The starting design was a 66-residue helical minibinder that lay with its second and third helices against an endonuclease from Alphaproteobacteria.

Target: MFFFVGRYFTYMLASACNGTLYVGVTNDLERRVWEHRNGYIKGFTSRYGVCRLVWFEVHDDISETILREKRIKRWRRDWKKALIEEDNPHWADLYPDLVPGESAAPERLSARRPSQG

Starting binder: SRAEERRRWEARLEEAAKPAKSRRELREALGRVFAEVRAEGRSAEGLGTTRLYIRLLKQVPDDAAQ

A model of the two together, with the target as the first chain:
């Protein structure tokens, strides 16, 4: 049973740098953030545009993942900011880093180059 | 201290991930280290996996089909 090891994430979305925050849990971070970004999850995040992935933590146990989420939700905003900024000081959108960086378009690699050398 | 413990576990995570040749193997290696953390009565929270995980993902190709 090698399935699902290292499969849980606690994560935070933001509306912008230093913006409104959302804390959630998932077993498929790329899909869940995609769903938030595209409005497939009705509620707070879609209403207020809270879709930038600014932080996450990987877990292999669902109970610890949920407990982490519950703790973070209760934190003051300054503590959430400190946690985000420890690894992502500029609140960059981390979602593109989760997209597979495969060599999907070799011809495009050659076209991209030399801008000007 | 907690900072020293974090650095030790981050080093452990990086070493465990070194032989991974796919994203699946990476996740499996990280899961084994997290199991070690729990076996010592600790939690993986606060280990700073955001930047580390992304860095490790960029070092391996996407999972092979199959």

Binder helix 3 laid T50, Y53 and I54 over a largely hydrophobic patch formed by the target's F9, F56, V58, L94 and L98. Around it, the binder's R6, R38, E45 and K58 made salt bridges to the target's E86/D87, D60, R68/R71 and D97, respectively. On helix 2, the binder's R23 reached the target's L98 and P100, while R27 lay near the target's R7. All structures and binding effects described here were computed from models, not measured.

The first candidate, G48E, was predicted to be deleterious. The binder's loop glycine had only grazed the target's D87, and the variant could not be placed reliably. A carboxylate near that aspartate may have been repelled, and the starting design remained the parent.

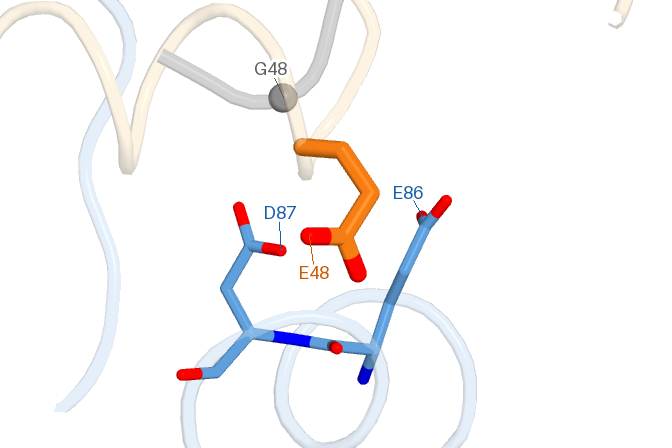
G48E overlaid on the parent's pose near target E86 and D87, with the old side chain gray, the new one orange and target residues blue. In every panel, a dashed line is a polar contact in that particular model; the discussion ignores those that don't recur across predictions.

Combining R38S, L57A and D62S was also predicted to be deleterious, and gave no dependable binding mode. The binder's R38 had paired with the target's D60 and leaned on E64, whereas its L57 and D62 made only glancing contacts. Serine cannot form that salt bridge, a plausible cost, although the substitutions were not separated.

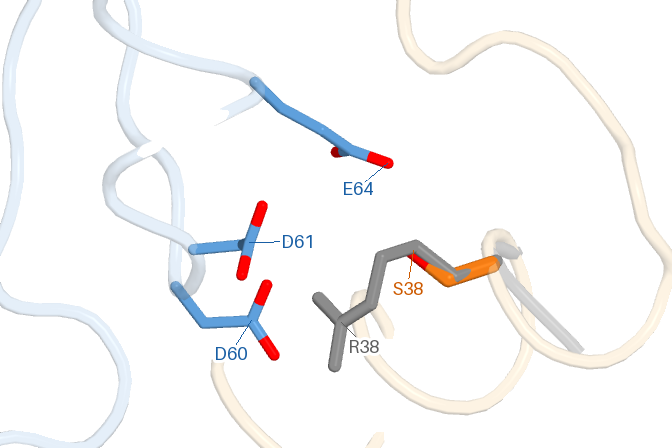
R38S overlaid on the parent's pose, beside target D60, D61 and E64.

R27W was predicted to be strongly beneficial. It replaced an arginine on helix 2 that faced the like charge of the target's R7 with an indole that rested against it, presumably trading repulsion for favorable packing. The binder's G48 and T50 also gained main-chain hydrogen bonds to the target's V58 and F56, along a strand. Despite losing the salt bridges from binder R6, this candidate became the parent.

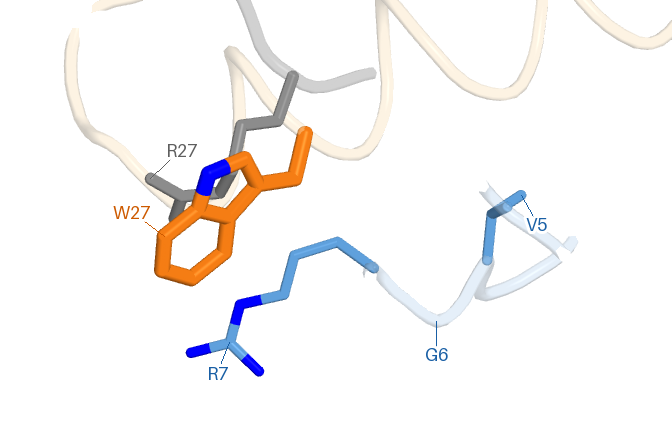
R27W with target V5, G6 and R7.

For R23F, G48Y and D62M together, the prediction was strongly deleterious, with no trustworthy pose. The binder's R23 had bonded to the target's E30 and L98 backbone, G48 to the V58 backbone, and D62 had lain against P100. A tyrosine might have crowded the strand contact, but any of these substitutions could have contributed.

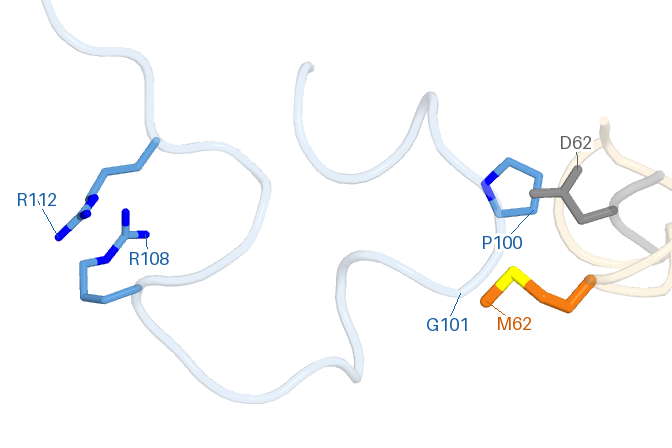
D62M with target P100, G101, R108 and R112.

K58R, on helix 3, was predicted to be neutral. Arginine made the same salt bridge to the target's D97 as lysine had, suggesting that either cation served there. The parent kept its lysine.

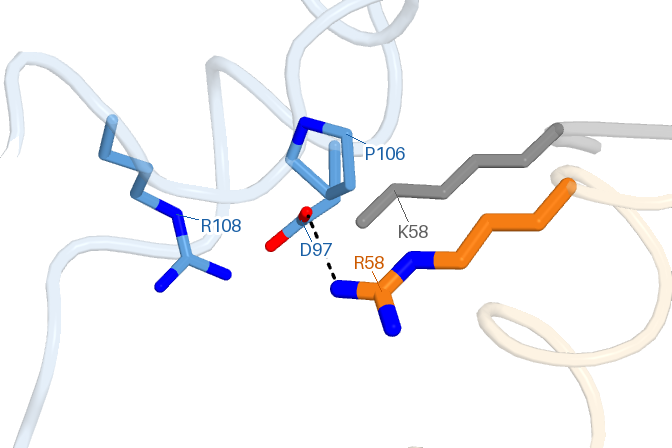
K58R with target D97, P106 and R108.

The substitution R38K was predicted to be deleterious. Lysine on helix 2 kept the salt bridge to the target's D60 and added one to E64, while the binder's R51 lost a hydrogen bond to the target's E86 backbone. These contacts did not clearly explain the decline, and the arginine stayed.

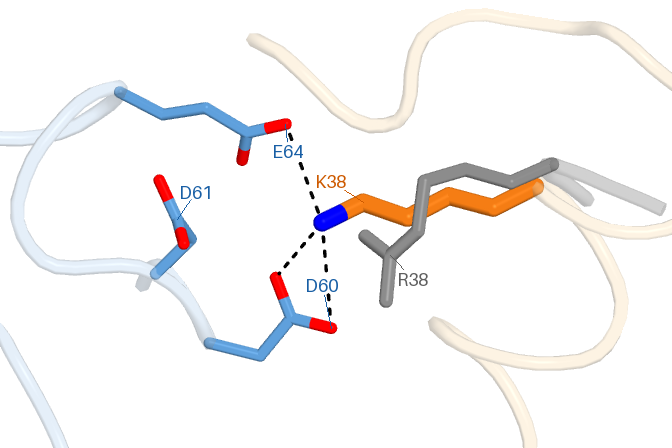
R38K with target D60, D61 and E64.

A candidate carrying F34T, G46M, T49R and A64V was predicted to be highly deleterious, and its placement was uncertain. The binder's F34 had rested against the target's H59 and D60, while the three loop positions had little or no contact. Losing the ring, or adding bulk near the target's strand, may have unseated the binder.

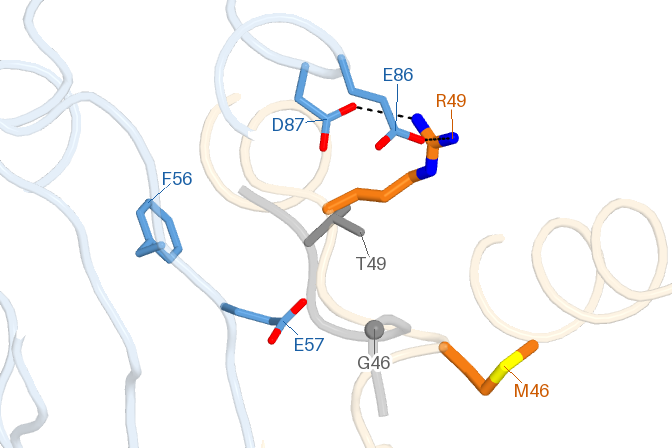
T49R and G46M with target F56, E57, E86 and D87.

R23Q, R51D, Y53H and K58M were likewise predicted to be strongly deleterious as a set, leaving no credible pose. The parent's R23, R51 and K58 had paired with the target's E30, D87 and D97, and its Y53 had covered F9, F56 and V58. Removing those cations, facing D87 with an acid and shrinking the central ring probably all worked against this acid-rimmed hydrophobic surface.

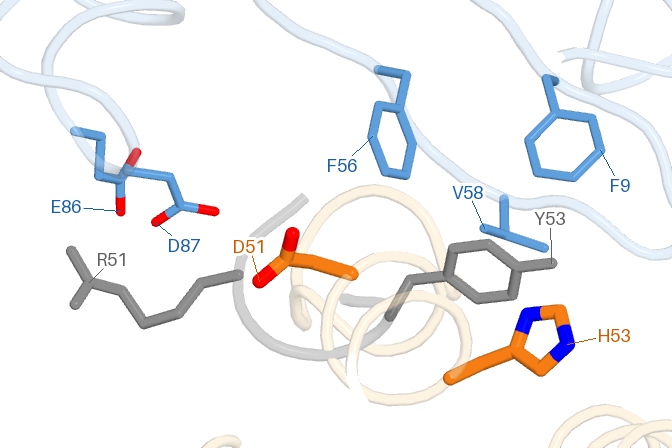
Y53H and R51D overlaid on the parent's pose, with target F9, F56, V58, E86 and D87.

Together, G31S, T50S and K58R were predicted to be beneficial. The binder's S31 gained proper contact with the target's V5, and neighboring W27 now hydrogen-bonded to the backbone of the target's V5 and G6. Binder S50 kept its main-chain bond to the target's F56 but let go of D87, while R58 still paired with D97. Since K58R alone had been neutral, the gain probably involved one or both serines. All three were carried into the new parent.

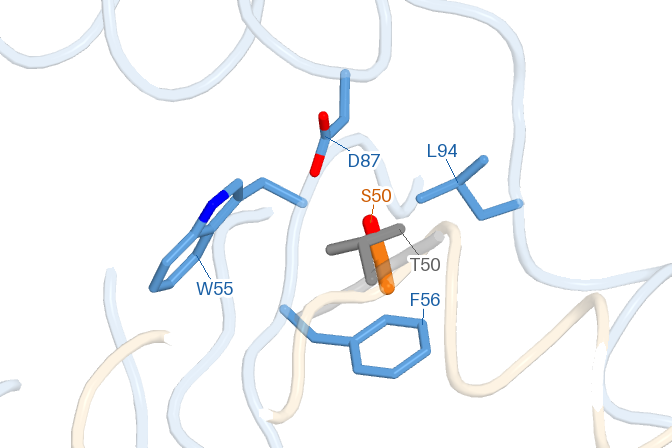
T50S with target W55, F56, D87 and L94.

The combination of W27T, R38N and Y53F was predicted to be deleterious. The binder's W27 had spanned the target's V5 to R7 and V58 to D60, but threonine reached only F4 in a displaced pose. Binder N38 exchanged the salt bridge to the target's D60 for a hydrogen bond to R7, and F53 lacked the hydroxyl that had engaged R7. The binder seemed to have slid toward the target's N-terminus as these anchors went.

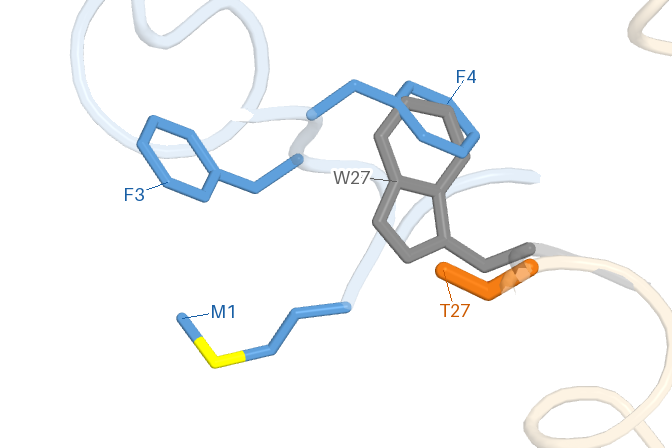
W27T, with the parent overlaid on the new pose, beside target M1, F3 and F4.

A44M, E45M, R58Q and D63E yielded a strongly deleterious prediction. Binder M45 lay against the target's R68 without the former salt bridges to R68 and R71, and Q58 hardly reached the target's D97. The binder's M44 made only light contacts and E63 no consistent ones. The binder moved and W27 lost its hydrogen bonds, suggesting that the peripheral charge pairs had helped hold it in register.

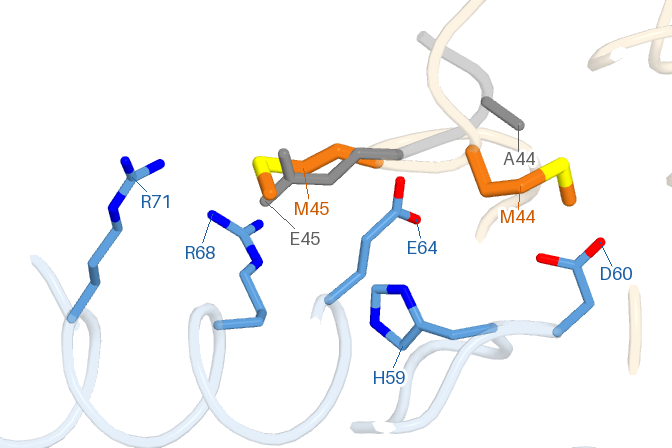
E45M and A44M with target H59, D60, E64, R68 and R71.

The candidate with R23V, R38K, L47V and G48N was predicted to be beneficial and became the parent. In an adjusted pose, binder N48 kept the main-chain bond to the target's V58, added a side-chain hydrogen bond to that backbone, and nestled against E57 and V58. Binder V23 retained only the contact with the target's P100, K38 bridged D60 and E64, and V47 stayed clear of the target. Asparagine's grip on the strand was an attractive explanation, though not an isolated one, and R38K alone had been unfavorable in an earlier parent.

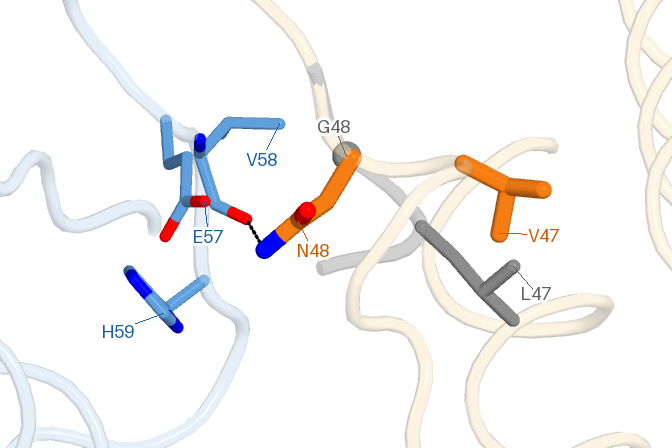
G48N and L47V with target E57, V58 and H59.

On its own, E45V was predicted to be deleterious. Valine in the binder's loop touched the target's H59 and R68 but could not replace the salt bridge to R68. The binder shifted, and its W27 lost the hydrogen bonds to the target's V5 and G6. This supported the idea that the glutamate helped to position the whole interface.

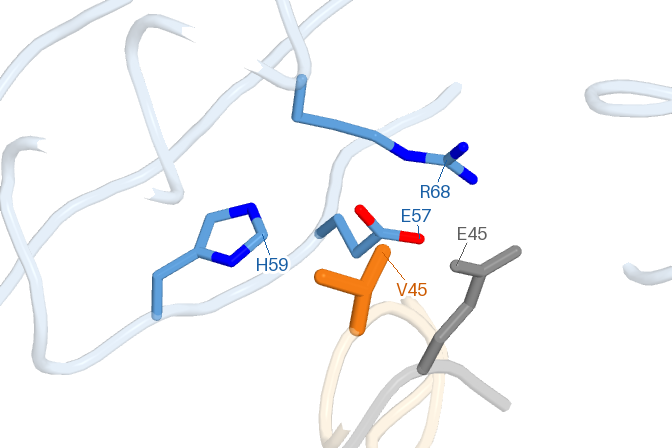
E45V with target E57, H59 and R68.

W27F, K38G and A65P were jointly predicted to be very deleterious. In an altered pose, binder F27 met the target's R7 and F9 but lacked the indole NH needed to bond to the V5 and G6 backbone. Binder G38 gave up the salt bridges to the target's D60 and E64, and P65 stayed off the interface. Both losses on helix 2 probably mattered.

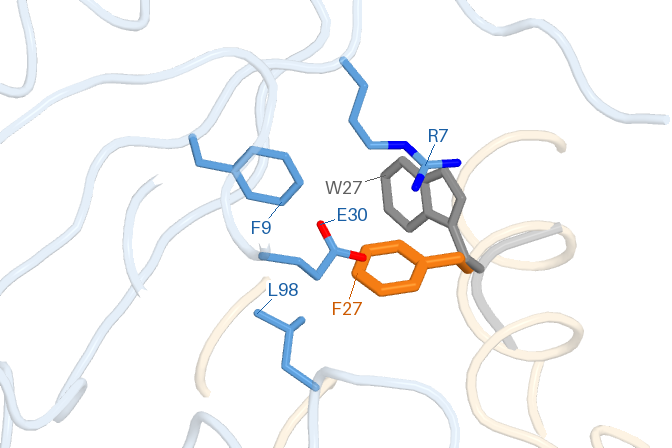
W27F, with the parent overlaid on the new pose, beside target R7, F9, E30 and L98.

With E45K, Y53D, I54W and Q59L, the predicted effect was strongly deleterious, and no reliable complex emerged. The binder's Y53 and I54 had covered the target's F9, F56 and L94, where an aspartate would be costly to bury and a tryptophan might not fit. Binder K45 would also have faced the like charge of the target's R68. The binder's Q59 had made no lasting contact.

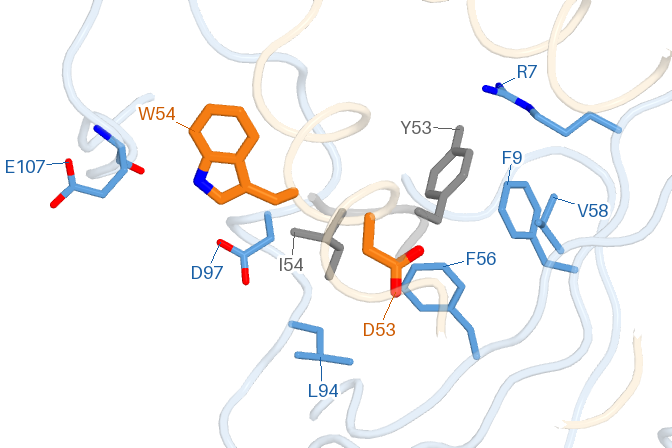
I54W and Y53D overlaid on the parent's pose, with target R7, F9, F56, V58, L94 and D97.

W27N, N48I, R58K and D62A were predicted to be deleterious in combination. The binder settled differently, with N27 contacting only the target's R7, and I48 keeping the main-chain bond to V58 but not the side-chain one. Binder K58 no longer paired with the target's D97, and A62 lost the backbone bond to G101. Lysine had reached D97 in earlier designs, so that loss may have followed from the movement.

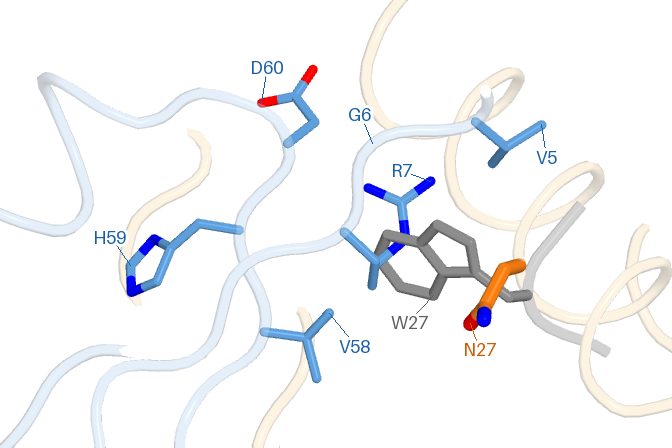
W27N with target V5, G6, R7, V58, H59 and D60.

A strongly deleterious effect was predicted for E45Y, L57Y and A65V. Binder Y45 lay against the target's H59 and R68 without a salt bridge, and the binder moved much as it had with E45V, again losing the W27 hydrogen bonds. Binder Y57 abandoned the leucine's contacts with the target's L98, V99 and P100 to hydrogen-bond with E30, perhaps adding to the cost. The binder's V65 remained out of contact.

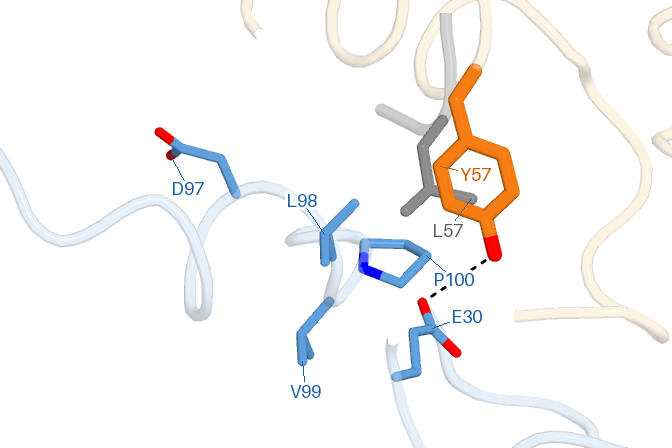
L57Y with target E30, D97, L98, V99 and P100.

The single substitution W27Y was predicted to be strongly deleterious. Tyrosine contacted the target's R7 and F9, but neither bonded to the V5 and G6 backbone nor reached V58, H59 and D60. The binder's Y53 also lost its hold on the target's R7 and F9. An aromatic ring was apparently not enough without the indole's breadth and well-placed donor.

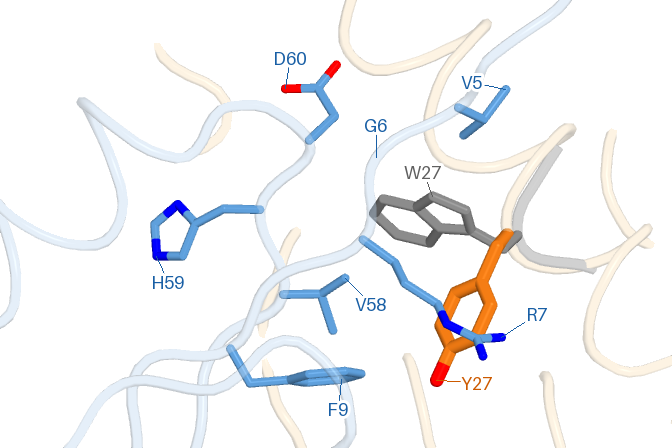
W27Y with target V5, G6, R7, F9, V58, H59 and D60.

V23R, W27E and N48G were predicted to be highly deleterious together. Binder E27 formed a salt bridge with the target's R7 in a changed pose, but lost the tryptophan's wider contacts. The binder's R23 only brushed the target's L98 and P100, and G48 retained just the main-chain bond to V58. An earlier parent had tolerated both R23 and G48, which suggested that a charge pair was a poor replacement for the indole.

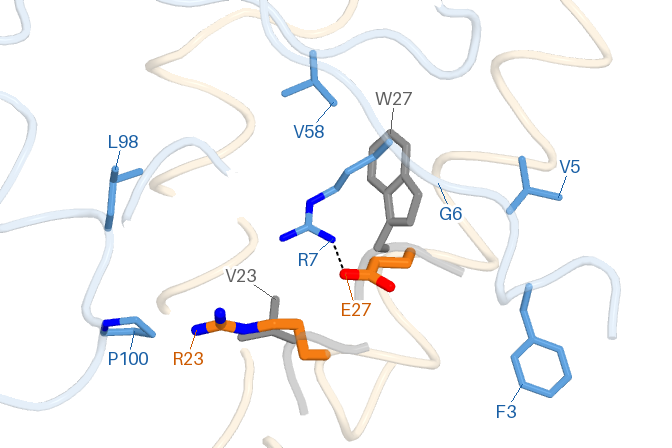
W27E and V23R with target F3, V5, G6, R7, V58, L98 and P100.

The best design overall was therefore the parent carrying R23V, R27W, G31S, R38K, L47V, G48N, T50S and K58R. It was predicted to bind far better than the start, with a confidently modelled interface.

Final binder: SRAEERRRWEARLEEAAKPAKSVRELWEALSRVFAEVKAEGRSAEGVNTSRLYIRLLRQVPDDAAQ

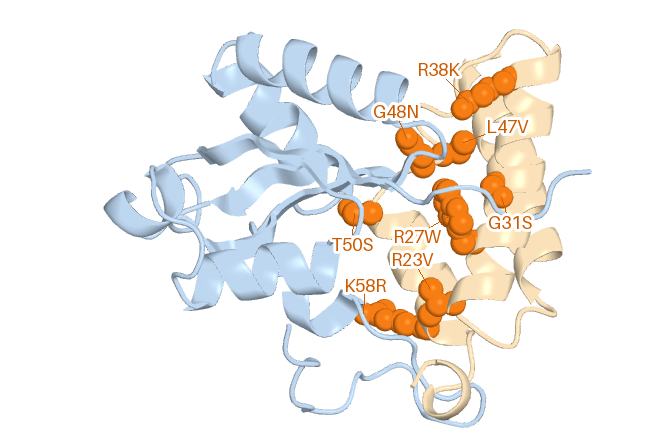
The final complex, with the target pale blue, the binder pale orange and side chains that differ from the start as orange spheres.

Above all, the predictions favored tryptophan at binder position 27, lying against the target's R7 and hydrogen-bonding to the V5 and G6 backbone. Every candidate that replaced it fared worse. They also favored main-chain bonds from binder positions 48 and 50 to the target's V58 and F56, with Y53, I54 and L57 covering the hydrophobic surface from the target's F9 and F56 to P100, and F34 against V58. Asparagine at 48 and serine at 31 and 50 suited the site, although each was tested only alongside other substitutions.

At the rim, the models preferred complementary charges: glutamate at binder position 45 for the target's R68, and cations at 38, 51 and 58 for D60/E64, D87 and D97. They disfavored a cation facing the target's R7, an acid at binder position 48 and a nonpolar replacement for E45. On the weaker evidence of combined substitutions, they also argued against an acid at 51 or 53 and bulky aromatics at 48, 54 or 57.